Substitutions in a minibinder designed against tubulin-specific chaperone A

The target was tubulin-specific chaperone A from Trebouxiaceae, or possibly one domain of it. The site was a helical surface on which charged side chains surrounded nonpolar patches.

Target sequence: MADQEIRQVKIKTGSVRRLAKELALYEKEREAEQAKVDRLKADGAEIHDLKHAENVLAEASMMIPDTRQRLQAALGDLKYLVAEVEDNPDVIASEEFAAAKAIIAEMEPLFQ

Starting minibinder, 79 residues: SIRRIRRIITRIGKLKPQSSIEELKELISIVEELEEEAAAAAAKEEDEEIEIEIEDIRMKLGEVKARLQFRLKLLKSQQ

Structure prediction before any mutation:
Amino acid sequence: MADQEIRQVKIKTGSVRRLAKELALYEKEREAEQAKVDRLKADGAEIHDLKHAENVLAEASMMIPDTRQRLQAALGDLKYLVAEVEDNPDVIASEEFAAAKAIIAEMEPLFQ
Amino acid sequence: SIRRIRRIITRIGKLKPQSSIEELKELISIVEELEEEAAAAAAKEEDEEIEIEIEDIRMKLGEVKARLQFRLKLLKSQQ
């Protein structure tokens, strides 16, 4: 039973880590697309080019709250699992459990 | 099955921007079916490395669906 619990801790930790990485990438994308829109406005770009860039910016901007919501859900799932398994000495001794505690500590401030 | 799902994700990413409302609805339905397929595969997968790969695919499917849903919402707002 400890092996299955450690496996699930590892998988859910990976999910949180991946979503955190994706969130950071979308934040960078939004910044780049905002800068492009700002340049097009300053340059007096043709309306269809500006409209296209604004649509791309809007999509990038929407992905941030979507990914943040998914990260929050994945973090909640991981925290629930950690609480469920923390009375098992074999699990709490594992490297996987330590990694889960570390990512929880890193990510929790984003949602306080 | 993982390869097939990855190919479909790649094809959706290469679709031209002029997709219709009906095309977007169909693609969202396909992605939802793939989400169910991936969830069923993960639930019965015995190999840890493969289960991790399936979970990666499930996350990519979620991203693709969110982008399709946004494009659908945007297109509907233009009518």

Target R7, K10 and R18 formed a basic region around I11, while target E22, E59 and D66 formed an acidic region around M62 and M63. The binder met this surface mainly with its third helix. Every effect reported here rested on a model's assessment of a predicted interface, so structures and outcomes alike were computed rather than measured. Each trial altered the binder that ranked best at the time, called the working design.

Trial 1, E to Y at position 51 in helix 3, was expected to reduce affinity. The glutamate had formed a salt bridge with target R7 and rested against target I11. Tyrosine kept only the nonpolar contact, and binder E45 also lost its backbone hydrogen bond to target R7. These losses apparently outweighed a new contact between binder R71 and target E59.

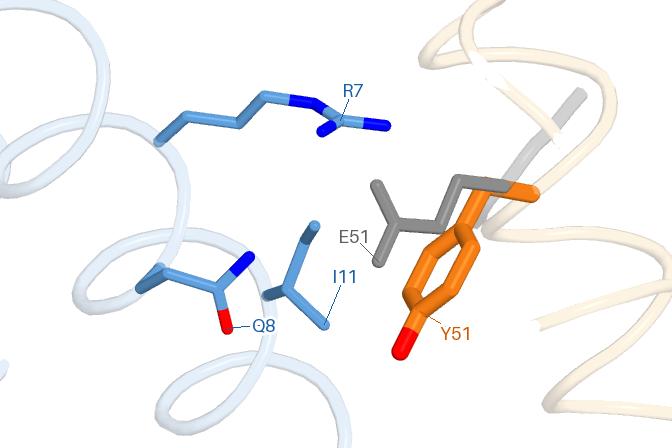
E to Y at position 51, with the old side chain in gray, the new one in orange and target R7, Q8 and I11 in blue. Only one of the repeated predictions is pictured each time, with dashes for its possible hydrogen bonds; the text follows the consensus of the predictions, so the two can differ.

Trial 2, F to L at position 70 in helix 3, left predicted affinity about the same and was not kept. Phenylalanine had covered target A58, E59 and M62, whereas leucine met E59, M62 and M63, suggesting that either hydrophobic shape suited this patch.

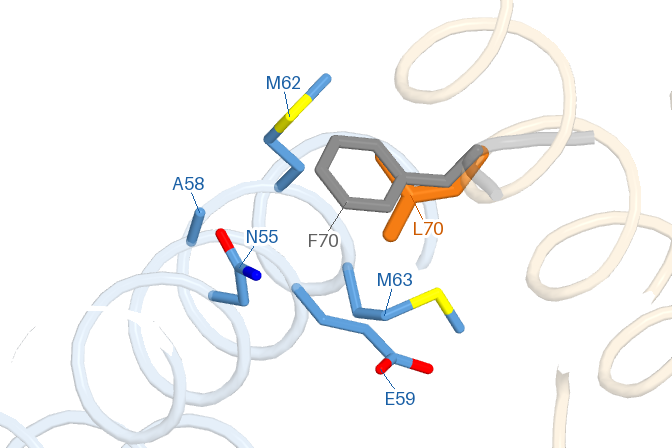
F to L at position 70, beside target A58, E59, M62 and M63.

Trial 3 combined E to Y at position 51, M to W at 59, R to F at 67 and R to N at 71, all in helix 3, and was predicted to bind far more weakly. The substitutions removed the salt bridges from binder E51 to target R7 and from binder R67 to target E59, and put a bulky ring where methionine had met target S15 and R18. The variant could not be placed reliably, so its contacts were unknown.

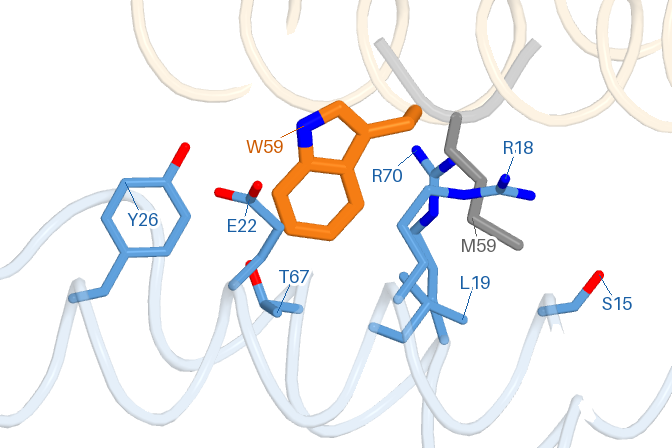
M to W at position 59, with target S15, R18, L19 and E22.

In trial 4, E to K at position 51 and I to L at 52 were expected to reduce affinity greatly. No dependable binding geometry emerged. Binder I52 had only grazed target I11, while lysine put a positive charge where glutamate had paired with target R7. Repulsion was plausible, although neither substitution was isolated.

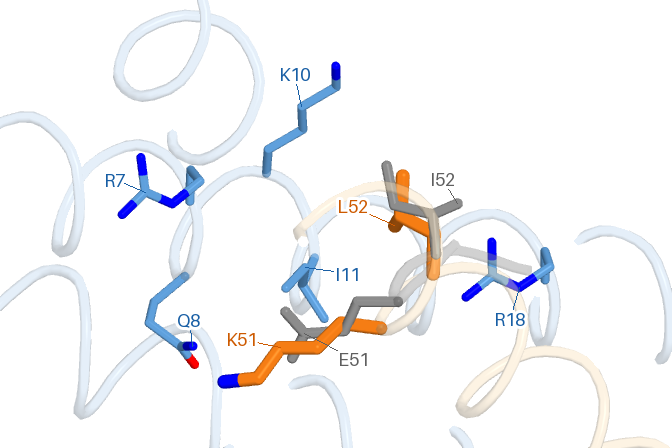
E to K at position 51 and I to L at 52, near target R7, Q8 and I11.

With E to K at position 55 in helix 3, the trial 5 variant was predicted to bind far more weakly. The glutamate had made only marginal contact with target I11, yet the lysine variant had no well-defined placement. The nearby basic residues of the target may have disfavored the charge reversal.

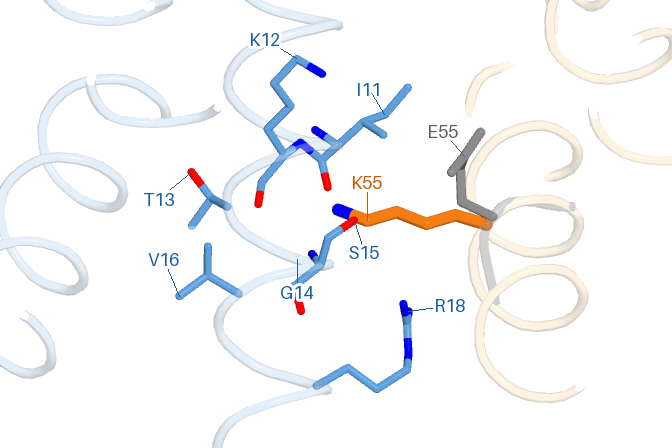
E to K at position 55, overlaid on the working design's pose near target I11, S15 and R18.

Trial 6, E to I at position 55, was expected to enhance affinity and became the working design. Isoleucine lightly touched target I11 and S15, where glutamate had brushed I11 alone. A nonpolar side chain may have suited that neighborhood, but such faint contacts did not fully explain the gain.

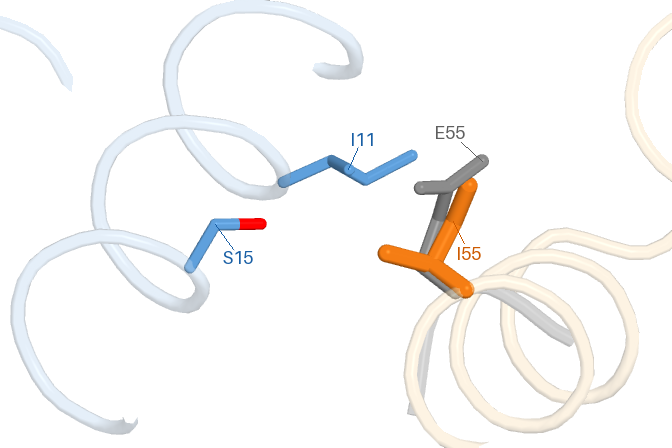
E to I at position 55, beside target I11 and S15.

Trial 7 paired M to R at position 59 with E to Q at 63, both in helix 3, and was predicted to bind more tightly. Methionine had rested against target S15 and R18. Arginine lay along target R18, L19 and E22 and formed a salt bridge with E22, despite the like charge of R18. At position 63, glutamine replaced a close approach of negative charges with a hydrogen bond to target E22, keeping contact with target M63 but losing a hydrogen bond to target Y26. Binder A66 also loosened its contact with target M63. Together, the substitutions probably complemented target E22 better, and both were carried forward.

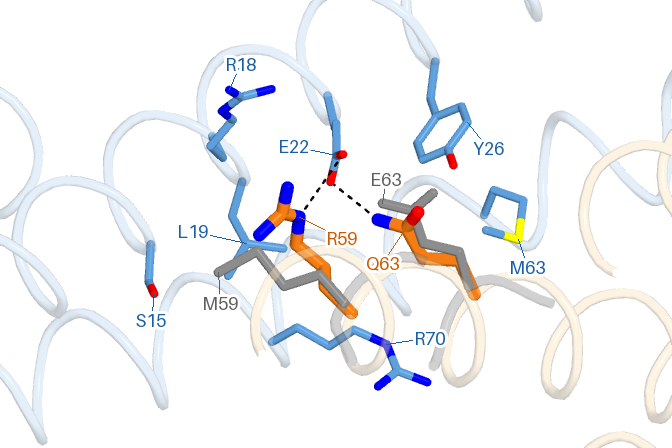
M to R at position 59 and E to Q at 63, with target R18, L19, E22, Y26 and M63.

Trial 8 introduced E to F at loop position 45 and, in helix 3, Q to L at 63, A to Y at 66 and Q to E at 78, which together were expected to reduce affinity sharply. Leucine could not supply glutamine's hydrogen bond to target E22, while the other replaced residues had only skimmed the target. Without a trustworthy model of the complex, the cause remained unresolved.

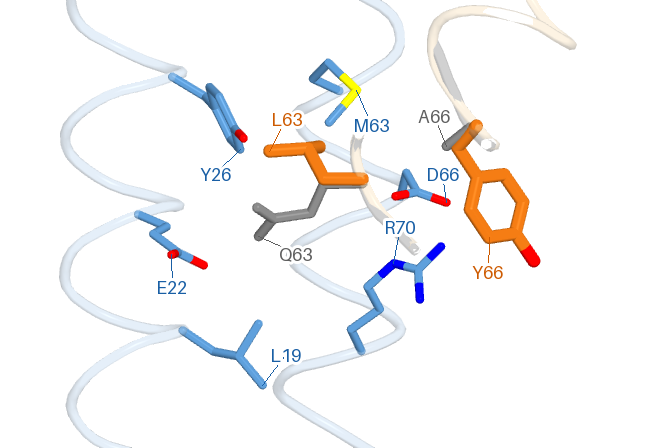
Q to L at position 63 and A to Y at 66, overlaid on the working design's pose near target E22, M63, D66 and R70.

In trial 9, A to R at position 41 in helix 2 and I to E at 55 gave a variant predicted to bind far more weakly. Position 41 made no persistent target contact before or after, and position 55 lost only a light touch on target S15. The contacts did not account for so large an effect.

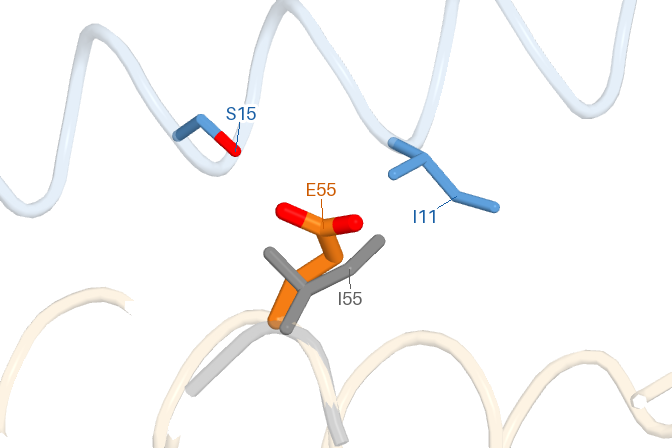
I to E at position 55, beside target I11 and S15.

Trial 10, A to R at position 41 alone, left predicted affinity essentially unchanged and was not kept. Neither side chain engaged the target steadily. The preceding loss therefore seemed to involve the glutamate at position 55, or the combination.

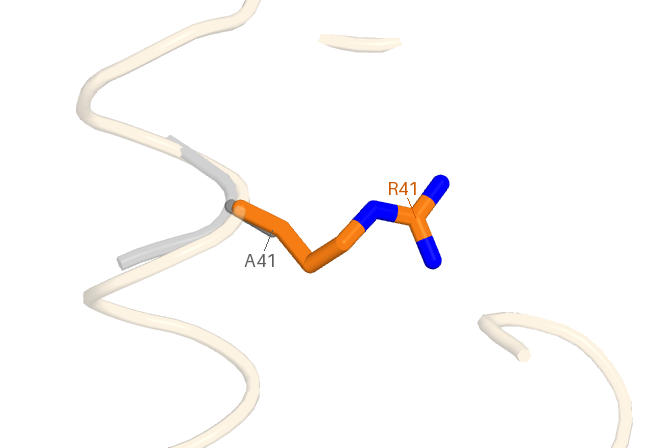
A to R at position 41, with no target residue close enough to be drawn.

In trial 11, E to Y at position 48 and I to R at 52, both in helix 3, were expected to reduce affinity greatly. In the working design, E48 lay against target R7 and formed a salt bridge with target K10, while I52 sat against target I11. The variant's placement was uncertain, but losing an acid and adding a base probably suited this basic region poorly.

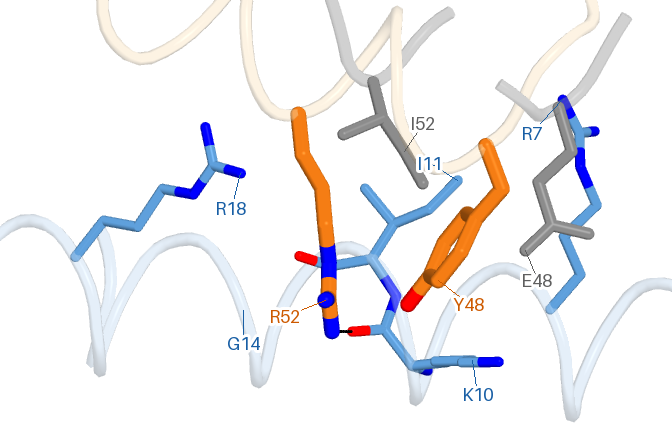
E to Y at position 48 and I to R at 52, near target R7, K10, I11 and R18.

Trial 12, E to F at position 48 with R to N at 71, was predicted to bind far more weakly. The neutral replacements could not reproduce the respective salt bridges to target K10 and E59. No reliable arrangement was found, and either loss could have contributed.

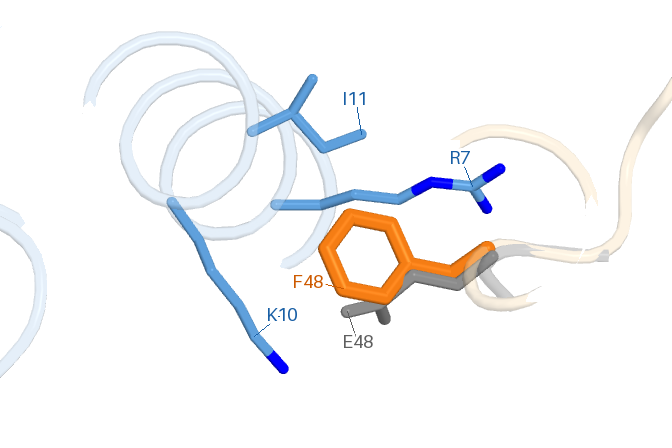
E to F at position 48, overlaid on the working design's pose near target R7, K10 and I11.

Trial 13, A to F at position 66 in helix 3, was expected to reduce affinity. Alanine had lightly touched target M62, M63, D66 and R70, and phenylalanine pressed against M62, M63 and D66. The ring may have crowded the interface or shielded the target's aspartate from water.

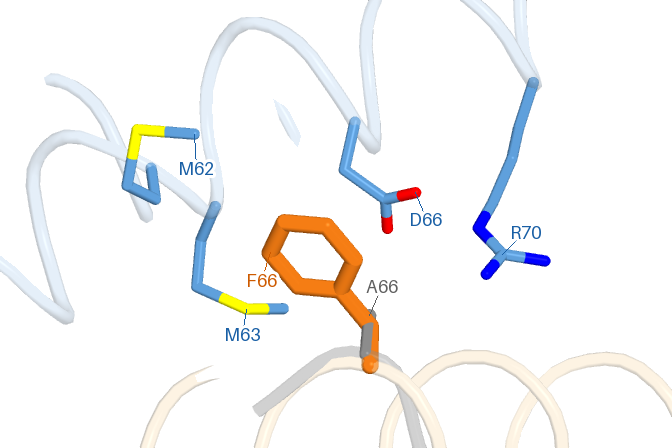
A to F at position 66, with target M62, M63, D66 and R70.

In trial 14, I to E at position 55 with V to A at 64, both in helix 3, made little difference to predicted affinity, and the working design stood. Glutamate retained a faint contact with target I11 but not S15, and neither residue at position 64 had a steady target partner. Comparison with trial 9 suggested that the cost of this glutamate depended on the rest of the binder.

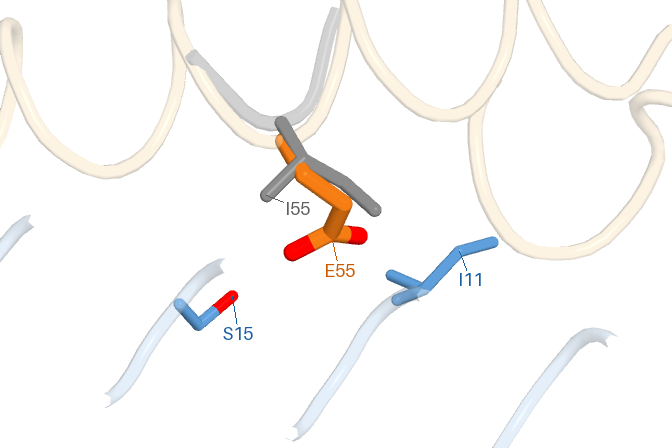
I to E at position 55, near target I11 and S15.

The trial 15 variant, with K to I at loop position 14, was predicted to bind more weakly. Neither residue contacted the target consistently, and binder D56 gained a salt bridge with target R18, so the contacts offered no explanation.

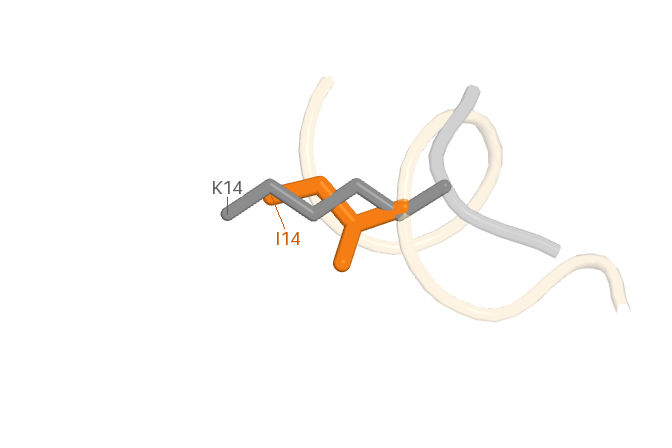
K to I at position 14, with no target residue near enough to be shown.

Trial 16 paired Q to E at loop position 18 with R to M at 71 in helix 3, and was predicted to bind far more weakly. Binder Q18 had only grazed target N55, whereas binder R71 had rested against target E59 and formed a salt bridge with it. The variant's position on the target was poorly defined. Losing the salt bridge and adding a negative charge may both have been unfavorable near the acidic region, but neither substitution was tested alone.

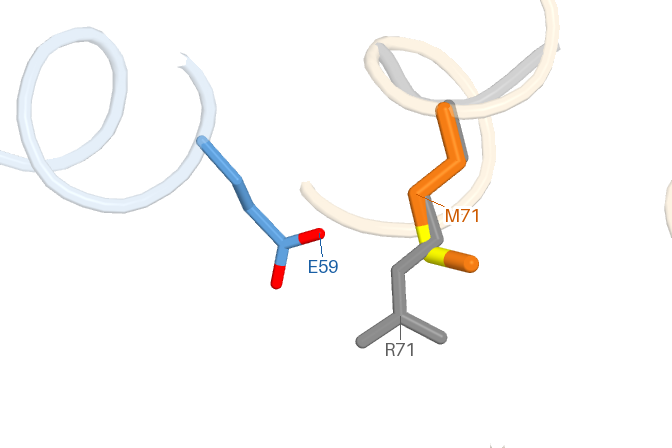
R to M at position 71, overlaid on the working design's pose near target E59.

Trial 17 combined K to I at position 14, L to P at 15, I to E at 55 and V to A at 64, and was expected to enhance affinity. The loop proline settled against target V56, where leucine had made no lasting contact. Binder E55 lay against target I11, which isoleucine had only brushed, and positions 14 and 64 still lacked steady contacts. Proline may have stiffened the loop in a useful shape, but it was never tested alone. All four substitutions were kept.

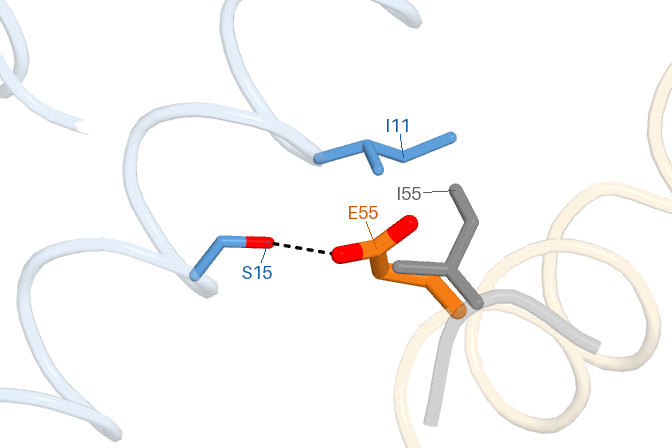
I to E at position 55, with target I11 and S15.

The trial 17 design was the best overall and was predicted to bind far more tightly than the start, with a confidently modelled interface. It differed from the starting binder in carrying I14, P15, R59, Q63 and A64, position 55 having returned to glutamate.

Final sequence: SIRRIRRIITRIGIPKPQSSIEELKELISIVEELEEEAAAAAAKEEDEEIEIEIEDIRRKLGQAKARLQFRLKLLKSQQ

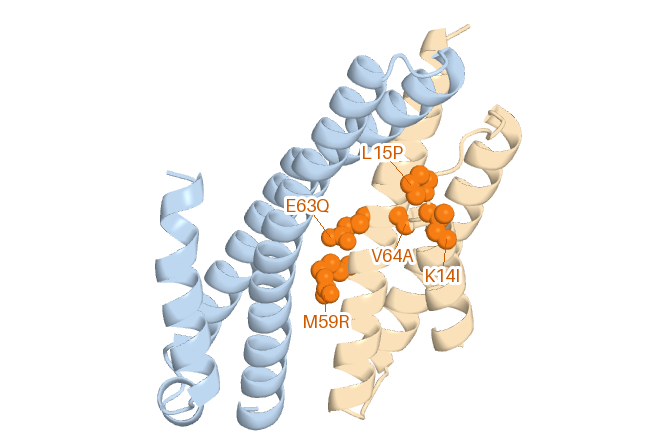
The whole final complex, with the target in pale blue, the binder in pale orange and side chains that differ from the start as orange spheres.

Overall, the predictions favored a helix whose charges complemented the target along its length. Facing the basic region, binder E48 and E51 paired with target K10 and R7, the backbone of binder E45 and E46 hydrogen bonded to target R7, and binder I52 covered target I11. Facing the acidic region, binder R59 and the neutral, polar Q63 engaged target E22, with Q63 also reaching target Y26, while binder R67 and R71 paired with target E59. Either phenylalanine or leucine served at position 70 against target M62, and binder P15 and P17 extended the final interface to target V56 and H52. Binder I14 and E55 appeared in lower-ranked variants as well as in the best design, so their predicted value may have depended on the substitutions that accompanied them. The predictions disfavored lysine at position 55, a bulky ring at 66, and variants that removed the salt bridges at 48, 51, 67 or 71.